Engineer: The surface this antibody Fv covers spans several strands and a neighbouring helix of an HPr domain-containing protein from Bacillaceae.

Target: MEKMVVFQIPSVGLSLQRIIEFVQLNTLFQSEIYLIKNKQRFNAKSITSIVSVVFTSKKEEEFIISVKGQNAEKDINKIIDFFGNNKLRIQ

Starting binder: VH: EVKLVESGGGLVQPGGSLRLSCATSGFTFEFYSMAWVRQPPGKALEWLAFIRNEYQGETTDYSASVKGRFTISRDNSQSILYLQMNTLRAEDSATYYCARSLSYYYIHDYWGQGTLVTVSA VL: QVLMTQTPLSLPVSLGDQASISCRSSQSLVSSDGYNYLEWYLQKPGQSPKLLIYKASNRYSGVPDRFSGSGSGTDFTLKISRVEAEDLGVYYCFQTLHSPRTFGGGTKLEIK

Here is the predicted structure of the unmutated complex.
């Protein structure tokens, strides 16, 4: 039903383009996707919300990505693959 | 950077009790599930207990060998993991490790150096 | 509980050899999501265990690509393509699908 993974902002940071790509990926899922910071849930299908949260955060800061829905297992694996392939770099 | 430091090990008589602590730093403790794993001298690793992160309700799982005798708990405000060990037996003699777990895969990516517990008559 | 059987118990090698370690579980480790919930750890002498492989075949961050995991269901293999001195120690498989979670008995990789 709900699956969670810890995401850490890369030491090199996360580009606006990567943030937009992450949000666009999430909009393909029927699952609800949230970024959790300071006990607050931010809609990870909202570019404005996620850009604001990430750009006001420090490098290497940690967040929870929460995925809720019938397909949560498959959807969280796609999110992990997205960050695993781009864990690393602002392009 | 990520550090896990176990403490509270020592010599205890059979039937006794002991509380282990795992002080953590370098990560956001309340985001992570945590585990205790033990290793008797010269023997294999044995998974013992698991506690989920704050957002998963801090629910727990135990191995059959310790269920009912050991209690895992956490203090998220102090970033400390605990293992309360009651009714100790000679076969509980081991090095006890705390380990960090990623919530989804239950992988143990960081481990402490361990604390030795000796249960002897 | 799920029994995890590793073979061999001891694996003497020369540096540069390929090494292959087997792990068999008494129950399938495939979840309804299609993934195998099997991990590999290395414990070097005098050290805590370190994660190598998760979900049967995924290398953890910083793990050299000479390590590869394979297998599905009940039969799993860890291969080291060219053994180096820092690879010596005891390898454990670990299943996380069934409660309680269980380690294998270990395979000691040592110099011949």

Analyst: None of these binders has been made or assayed, so structures and outcomes alike are computed. Numbering is sequential along each chain. Each design is compared with the parent sequence, the best so far.

Engineer: VH Q56 rests against target M4. Following VH Q56L, how does binding compare?

Analyst: It is predicted to be comparable, so the parent sequence stays. Leucine keeps the same contact in CDR-H2.

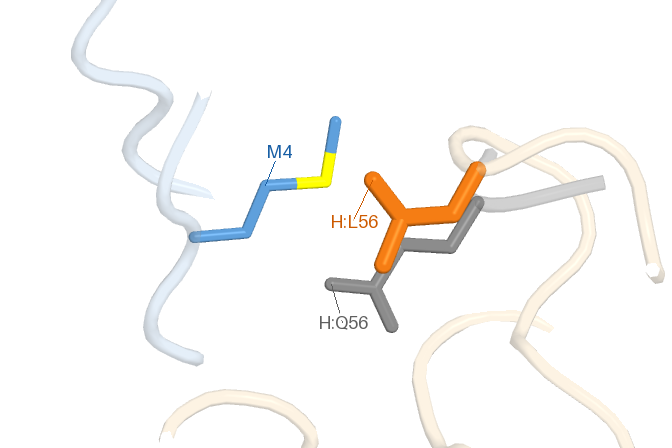
VH Q56L beside target M4, with the old side chain gray, the new one orange and target residues blue. Dashes in these pictures mark polar contacts in a single prediction; some don't hold up in repeat predictions, and the text doesn't count them.

Engineer: VH T28, in CDR-H1, hydrogen-bonds to target E62 through backbone and side chain. Does VH T28H bind less or more avidly?

Analyst: Far less avidly, by prediction. No reliable pose emerges, but histidine probably cannot reproduce the small hydroxyl's bonding geometry.

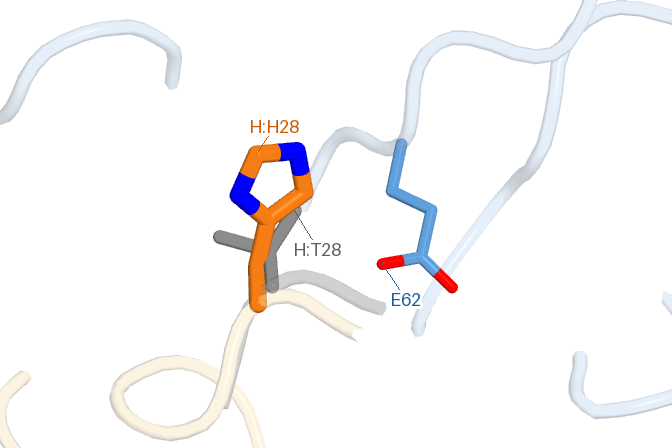
VH T28H beside target E62.

Engineer: In CDR-H3, VH Y104 touches target K3, E73, I76 and I80 and hydrogen-bonds to N77. Classify the effect of VH Y104V.

Analyst: Predicted binding increases, making this the parent sequence. Valine contacts target V5 and I80, while VH S103 gains a hydrogen bond to the target M4 backbone. A compact side chain may suit this nonpolar patch in this pose.

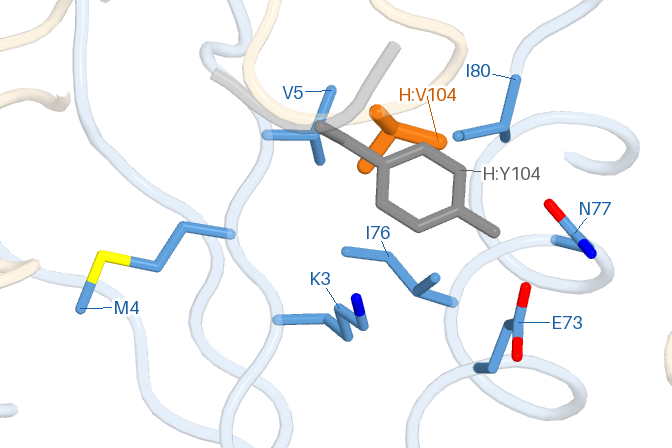
VH Y104V with target M4, V5, N77 and I80.

Engineer: VH S33 has no steady contact, VH Q56 now grazes target M4, VH Y105 meets target N77 and I80, and VL D33 meets target E73 and N77. Gain, loss or neither from VH S33D + VH Q56L + VH Y105S + VL D33Y?

Analyst: Neither, as modelled, and none is kept. VH D33 and S105 make no lasting contact, and VH L56 touches target M4. VL Y33 bonds to target N71 and lies against E73 and K74. VL K55 gains a bond to target N77, while VL S32 loses one to target E73. Gains and losses may cancel.

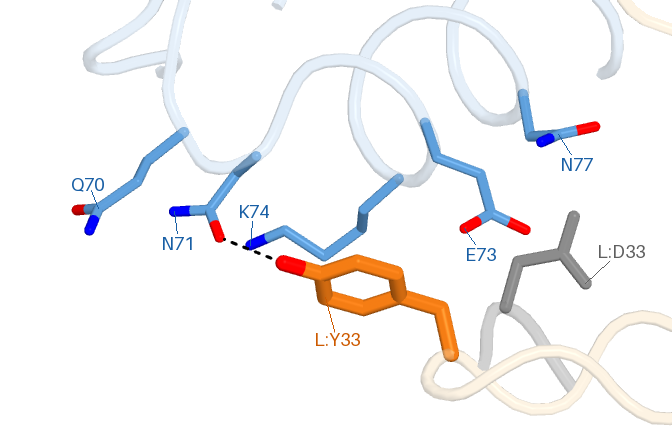
VL D33Y with target N71, E73 and K74.

Engineer: With VH Q56 only brushing target M4, how does VH Q56L alone compare?

Analyst: It is predicted to bind worse. Leucine sits against target M4, but the bond from VL S32 to target E73 disappears. The local contact does not explain the decline.

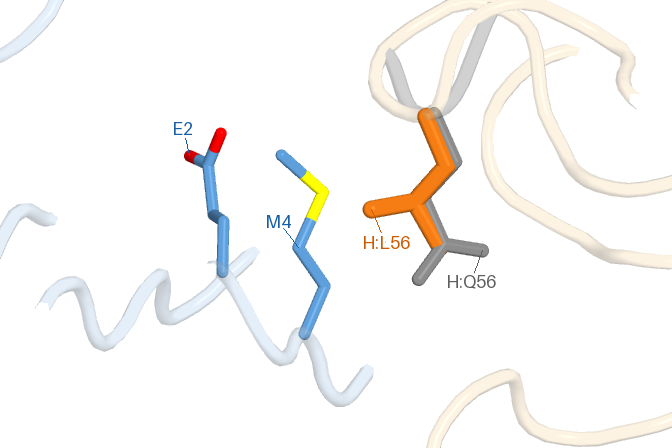
VH Q56L with target E2 and M4.

Engineer: VH L102, in CDR-H3, leans on target Q91. Does VH L102F bind less or more avidly?

Analyst: Less avidly, in the prediction. The ring only skims target V5, V6 and R89. VH S103 loses its bond to target M4, and VH V104 leaves target I80, suggesting that the ring disturbs this loop arrangement.

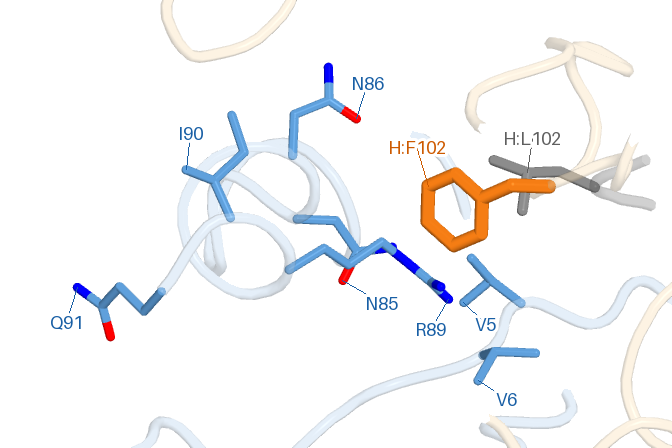
VH L102F with target V5, V6, R89 and Q91.

Engineer: VH Y32, in CDR-H1, covers target V6 and hydrogen-bonds to E62. Classify VH Y32R.

Analyst: Predicted binding decreases sharply, with no dependable pose. Arginine could in principle pair with glutamate, but that apparently cannot replace a ring that packs while positioning a hydroxyl.

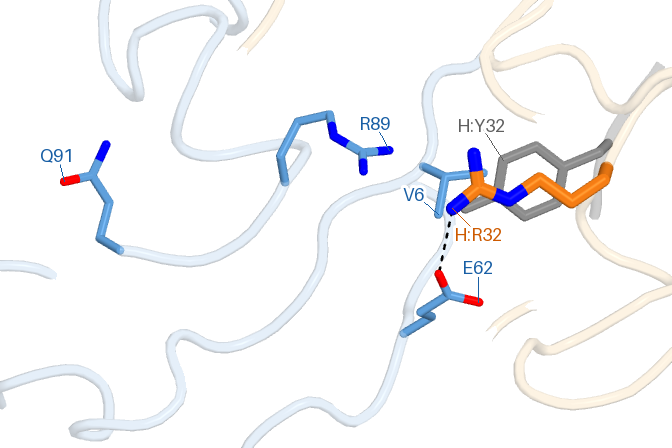
VH Y32R with target V6 and E62.

Engineer: VL D33, in CDR-L1, bonds to target N77 and sits against E73, another negative charge. Gain, loss or neither from VL D33N?

Analyst: A predicted gain, and this becomes the parent sequence. Asparagine hydrogen-bonds to target E73 and touches K74. VL Y35 reaches target E73 and VL K55 bonds to target N77, though VL S32 loses its bond. The neutral amide probably relieves repulsion while preserving size.

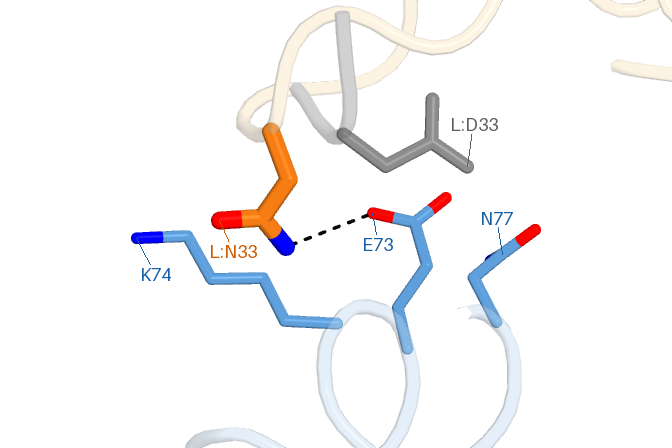
VL D33N with target E73, K74 and N77.

Engineer: VH V104 now nestles against target V5, I76 and I80. How does the reversal VH V104Y compare?

Analyst: It is expected to bind worse, so valine stays. Tyrosine touches target K3 and I76 and bonds to N77, but gives up V5 and I80. That nonpolar packing seems worth more in this setting.

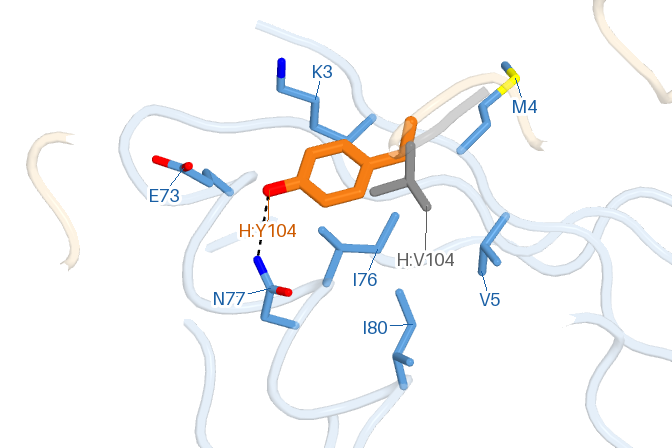
VH V104Y with target K3, V5, I76, N77 and I80.

Engineer: In this parent sequence, VH Q56 lies against target M4. Does VH Q56L bind less or more avidly here?

Analyst: Far less avidly, as computed. Leucine still touches target M4, but the binder shifts, and VH L102 and I107 both lose target L88. The cost may come from that movement.

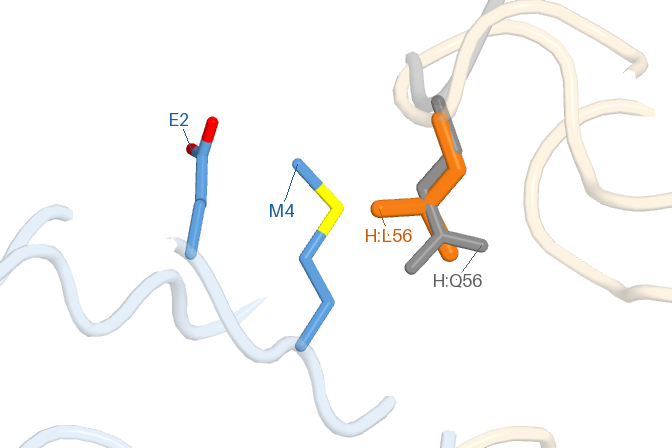
VH Q56L with target E2 and M4.

Engineer: Classify VH Y32K, which replaces the tyrosine contacting target V6 and E62.

Analyst: Modelled binding decreases greatly, and the pose is uncertain. With arginine faring similarly, a flexible positive chain looks like a poor substitute for this ring.

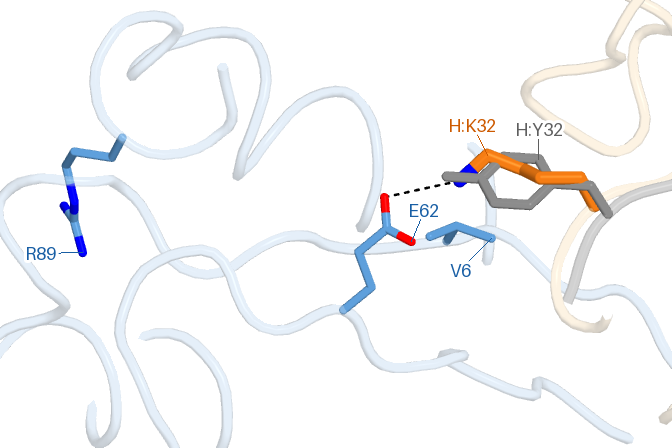
VH Y32K with target V6 and E62.

Engineer: VH E54 forms a salt bridge with target K39, VH S103 bonds to the target M4 backbone, VH I107 touches target L88, and VL S61 grazes target K87. Gain, loss or neither from VH E54K + VH S103L + VH I107F + VL S61L?

Analyst: A large predicted loss, without a trustworthy pose. Lysine would face another positive charge, and VH L103 lacks the bonding hydroxyl. Either could hurt, but no single change can be blamed.

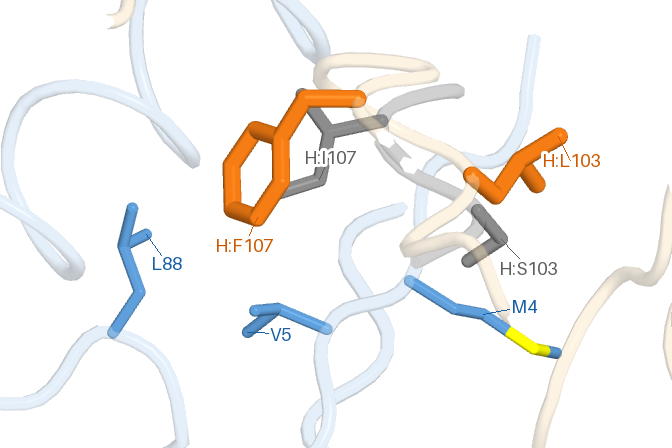
VH S103L + VH I107F with target M4, V5 and L88.

Engineer: VH Q56 touches target M4, and VH L102 touches target L88. VH V104 meets target V5, I76 and I80, while VH Y105 meets target N77, I80 and L88. How does VH Q56L + VH L102F + VH V104Y + VH Y105D compare?

Analyst: It is predicted to bind better, and all four enter the parent sequence. In a shifted pose, VH F102 lies on target V5, and VH Y104 touches target K3, E73 and I76 and bonds to N77. Their backbones hydrogen-bond to those of target V6 and M4, respectively. VH L56 keeps target M4, and VH D105 merely brushes target N77.

VL Y35 and Y37 gain bonds to target D81 and N77, respectively. Meanwhile VH F31 loses target V6, VH S103 its bond to target M4, and VH I107 target L88. CDR-H3 appears to pair with the target's strand, which may explain why three changes that hurt separately are accommodated together. VH Y105D has no design of its own, so it cannot take the credit.

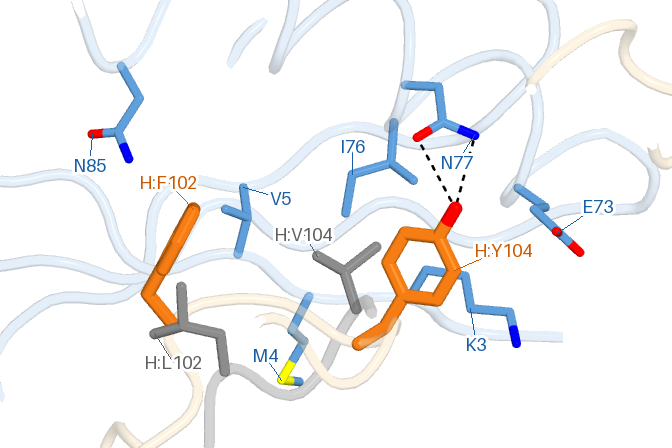
VH V104Y + VH L102F with target K3, M4, V5 and N77.

Engineer: VH F31 covers target E62, F63 and I64, and VH F102 engages target V5 and V6. VH S103 skims target M4, V5 and I80, and VL S31 skims target E73. Does VH F31W + VH F102W + VH S103I + VL S31Y bind less or more avidly?

Analyst: Far less avidly, by prediction, and the binder cannot be placed reliably. Every change adds bulk, so crowding is plausible, though its source is unresolved.

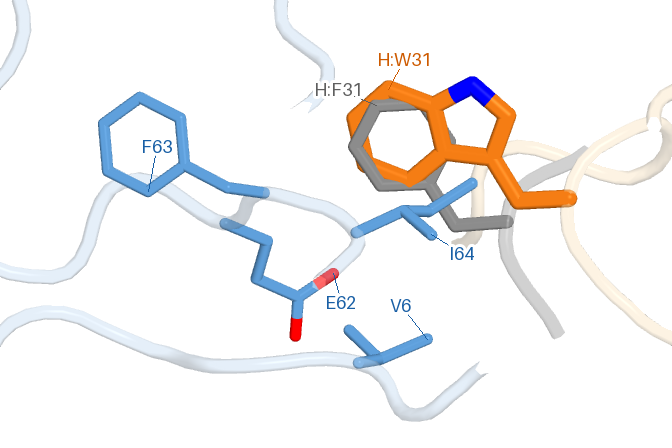
VH F31W with target V6, E62, F63 and I64.

Engineer: VL N33 now rests on target K74. Classify VL N33D.

Analyst: Computed binding decreases steeply. Aspartate keeps target K74 and bonds to N77, and VL Y54 and R59 gain bonds to target N85. However, negative charge returns beside target E73, and that repulsion probably outweighs the added bonds.

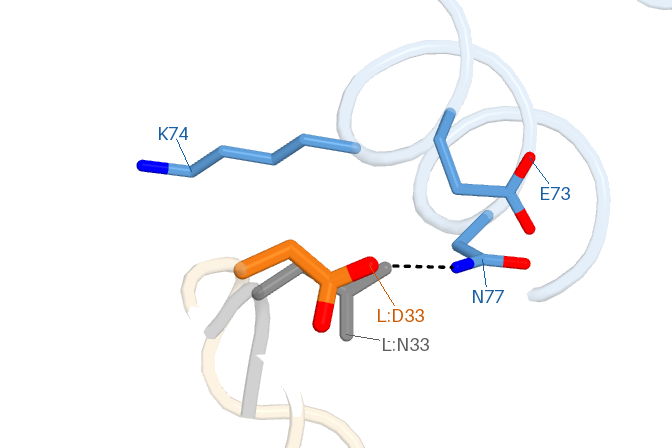
VL N33D with target E73, K74 and N77.

Engineer: VL L97, in CDR-L3, has no persistent target contact. Gain, loss or neither from VL L97Y?

Analyst: Predicted binding is about the same, so leucine stays. Tyrosine also makes no steady contact. Elsewhere, VL contacts with target E73 and K74 appear, while VH Y104 loses target E73 and VL Y35 loses target D81, perhaps an even trade.

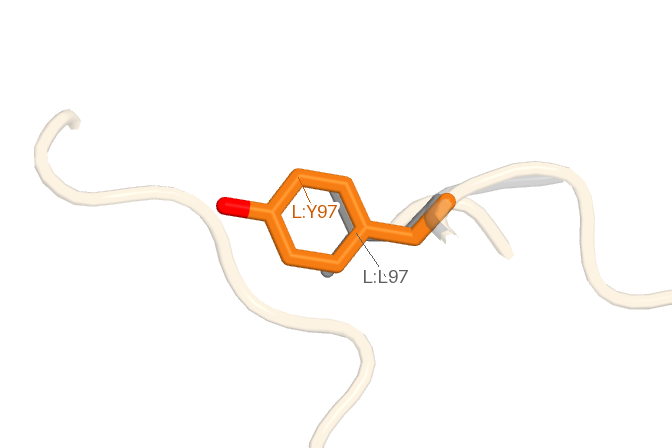
VL L97Y, with no target residue near enough to draw.

Engineer: VH F102 lies on target V5 and pairs with the backbone of V6. How does VH F102N compare?

Analyst: It is predicted to bind worse. Asparagine hardly reaches either residue, and VL Y35 loses target D81 amid other rearrangements. The ring's packing may help hold the backbones together in this pose.

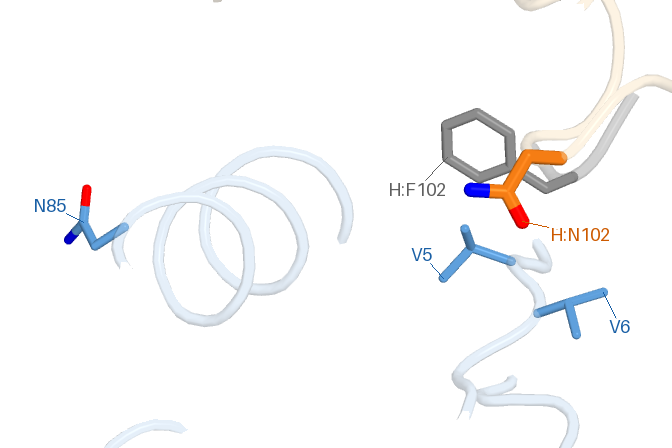
VH F102N with target V5, V6 and N85.

Engineer: Which design is best overall?

Analyst: The one carrying VH Q56L + VH L102F + VH Y105D + VL D33N, with VH Y104 restored. It is predicted to bind far better than the start, and its interface is modelled with confidence.

Final binder: VH: EVKLVESGGGLVQPGGSLRLSCATSGFTFEFYSMAWVRQPPGKALEWLAFIRNEYLGETTDYSASVKGRFTISRDNSQSILYLQMNTLRAEDSATYYCARSFSYDYIHDYWGQGTLVTVSA VL: QVLMTQTPLSLPVSLGDQASISCRSSQSLVSSNGYNYLEWYLQKPGQSPKLLIYKASNRYSGVPDRFSGSGSGTDFTLKISRVEAEDLGVYYCFQTLHSPRTFGGGTKLEIK

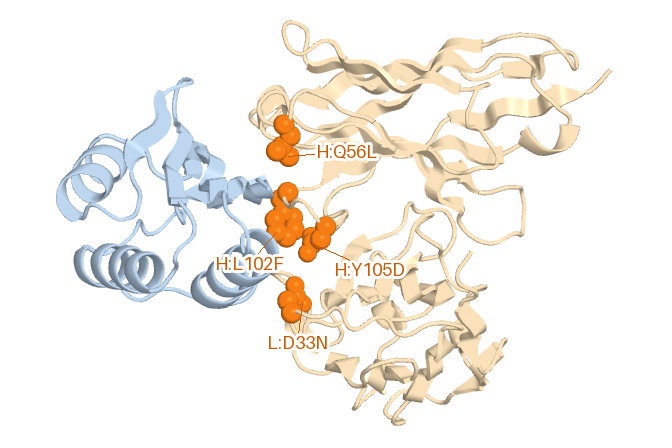
The final complex, with the target pale blue, the binder pale orange and side chains differing from the start as orange spheres.

Engineer: What does this target want from a binder?

Analyst: On the strands, the predictions favor the hydroxyls of VH T28 and Y32 at target E62. The best design also retains aromatic VH F31 and Y55 around target I64, and acidic VH E54 opposite target K39, though none is varied alone.

In CDR-H3, they favor aromatic VH F102 and Y104 pairing along target M4 to V6, in combination with VH L56 and D105. Without that set, VH L102 and V104 fare better. Along the helix, they favor neutral VL N33, with VL Y35, Y37 and K55 supplying hydrogen bonds to target E73, N77 and D81 between them.

They argue against negative charge at VL 33, positive chains at VH 32, histidine at VH 28, asparagine at VH 102, VH Q56L alone, and enlarging several interface residues at once.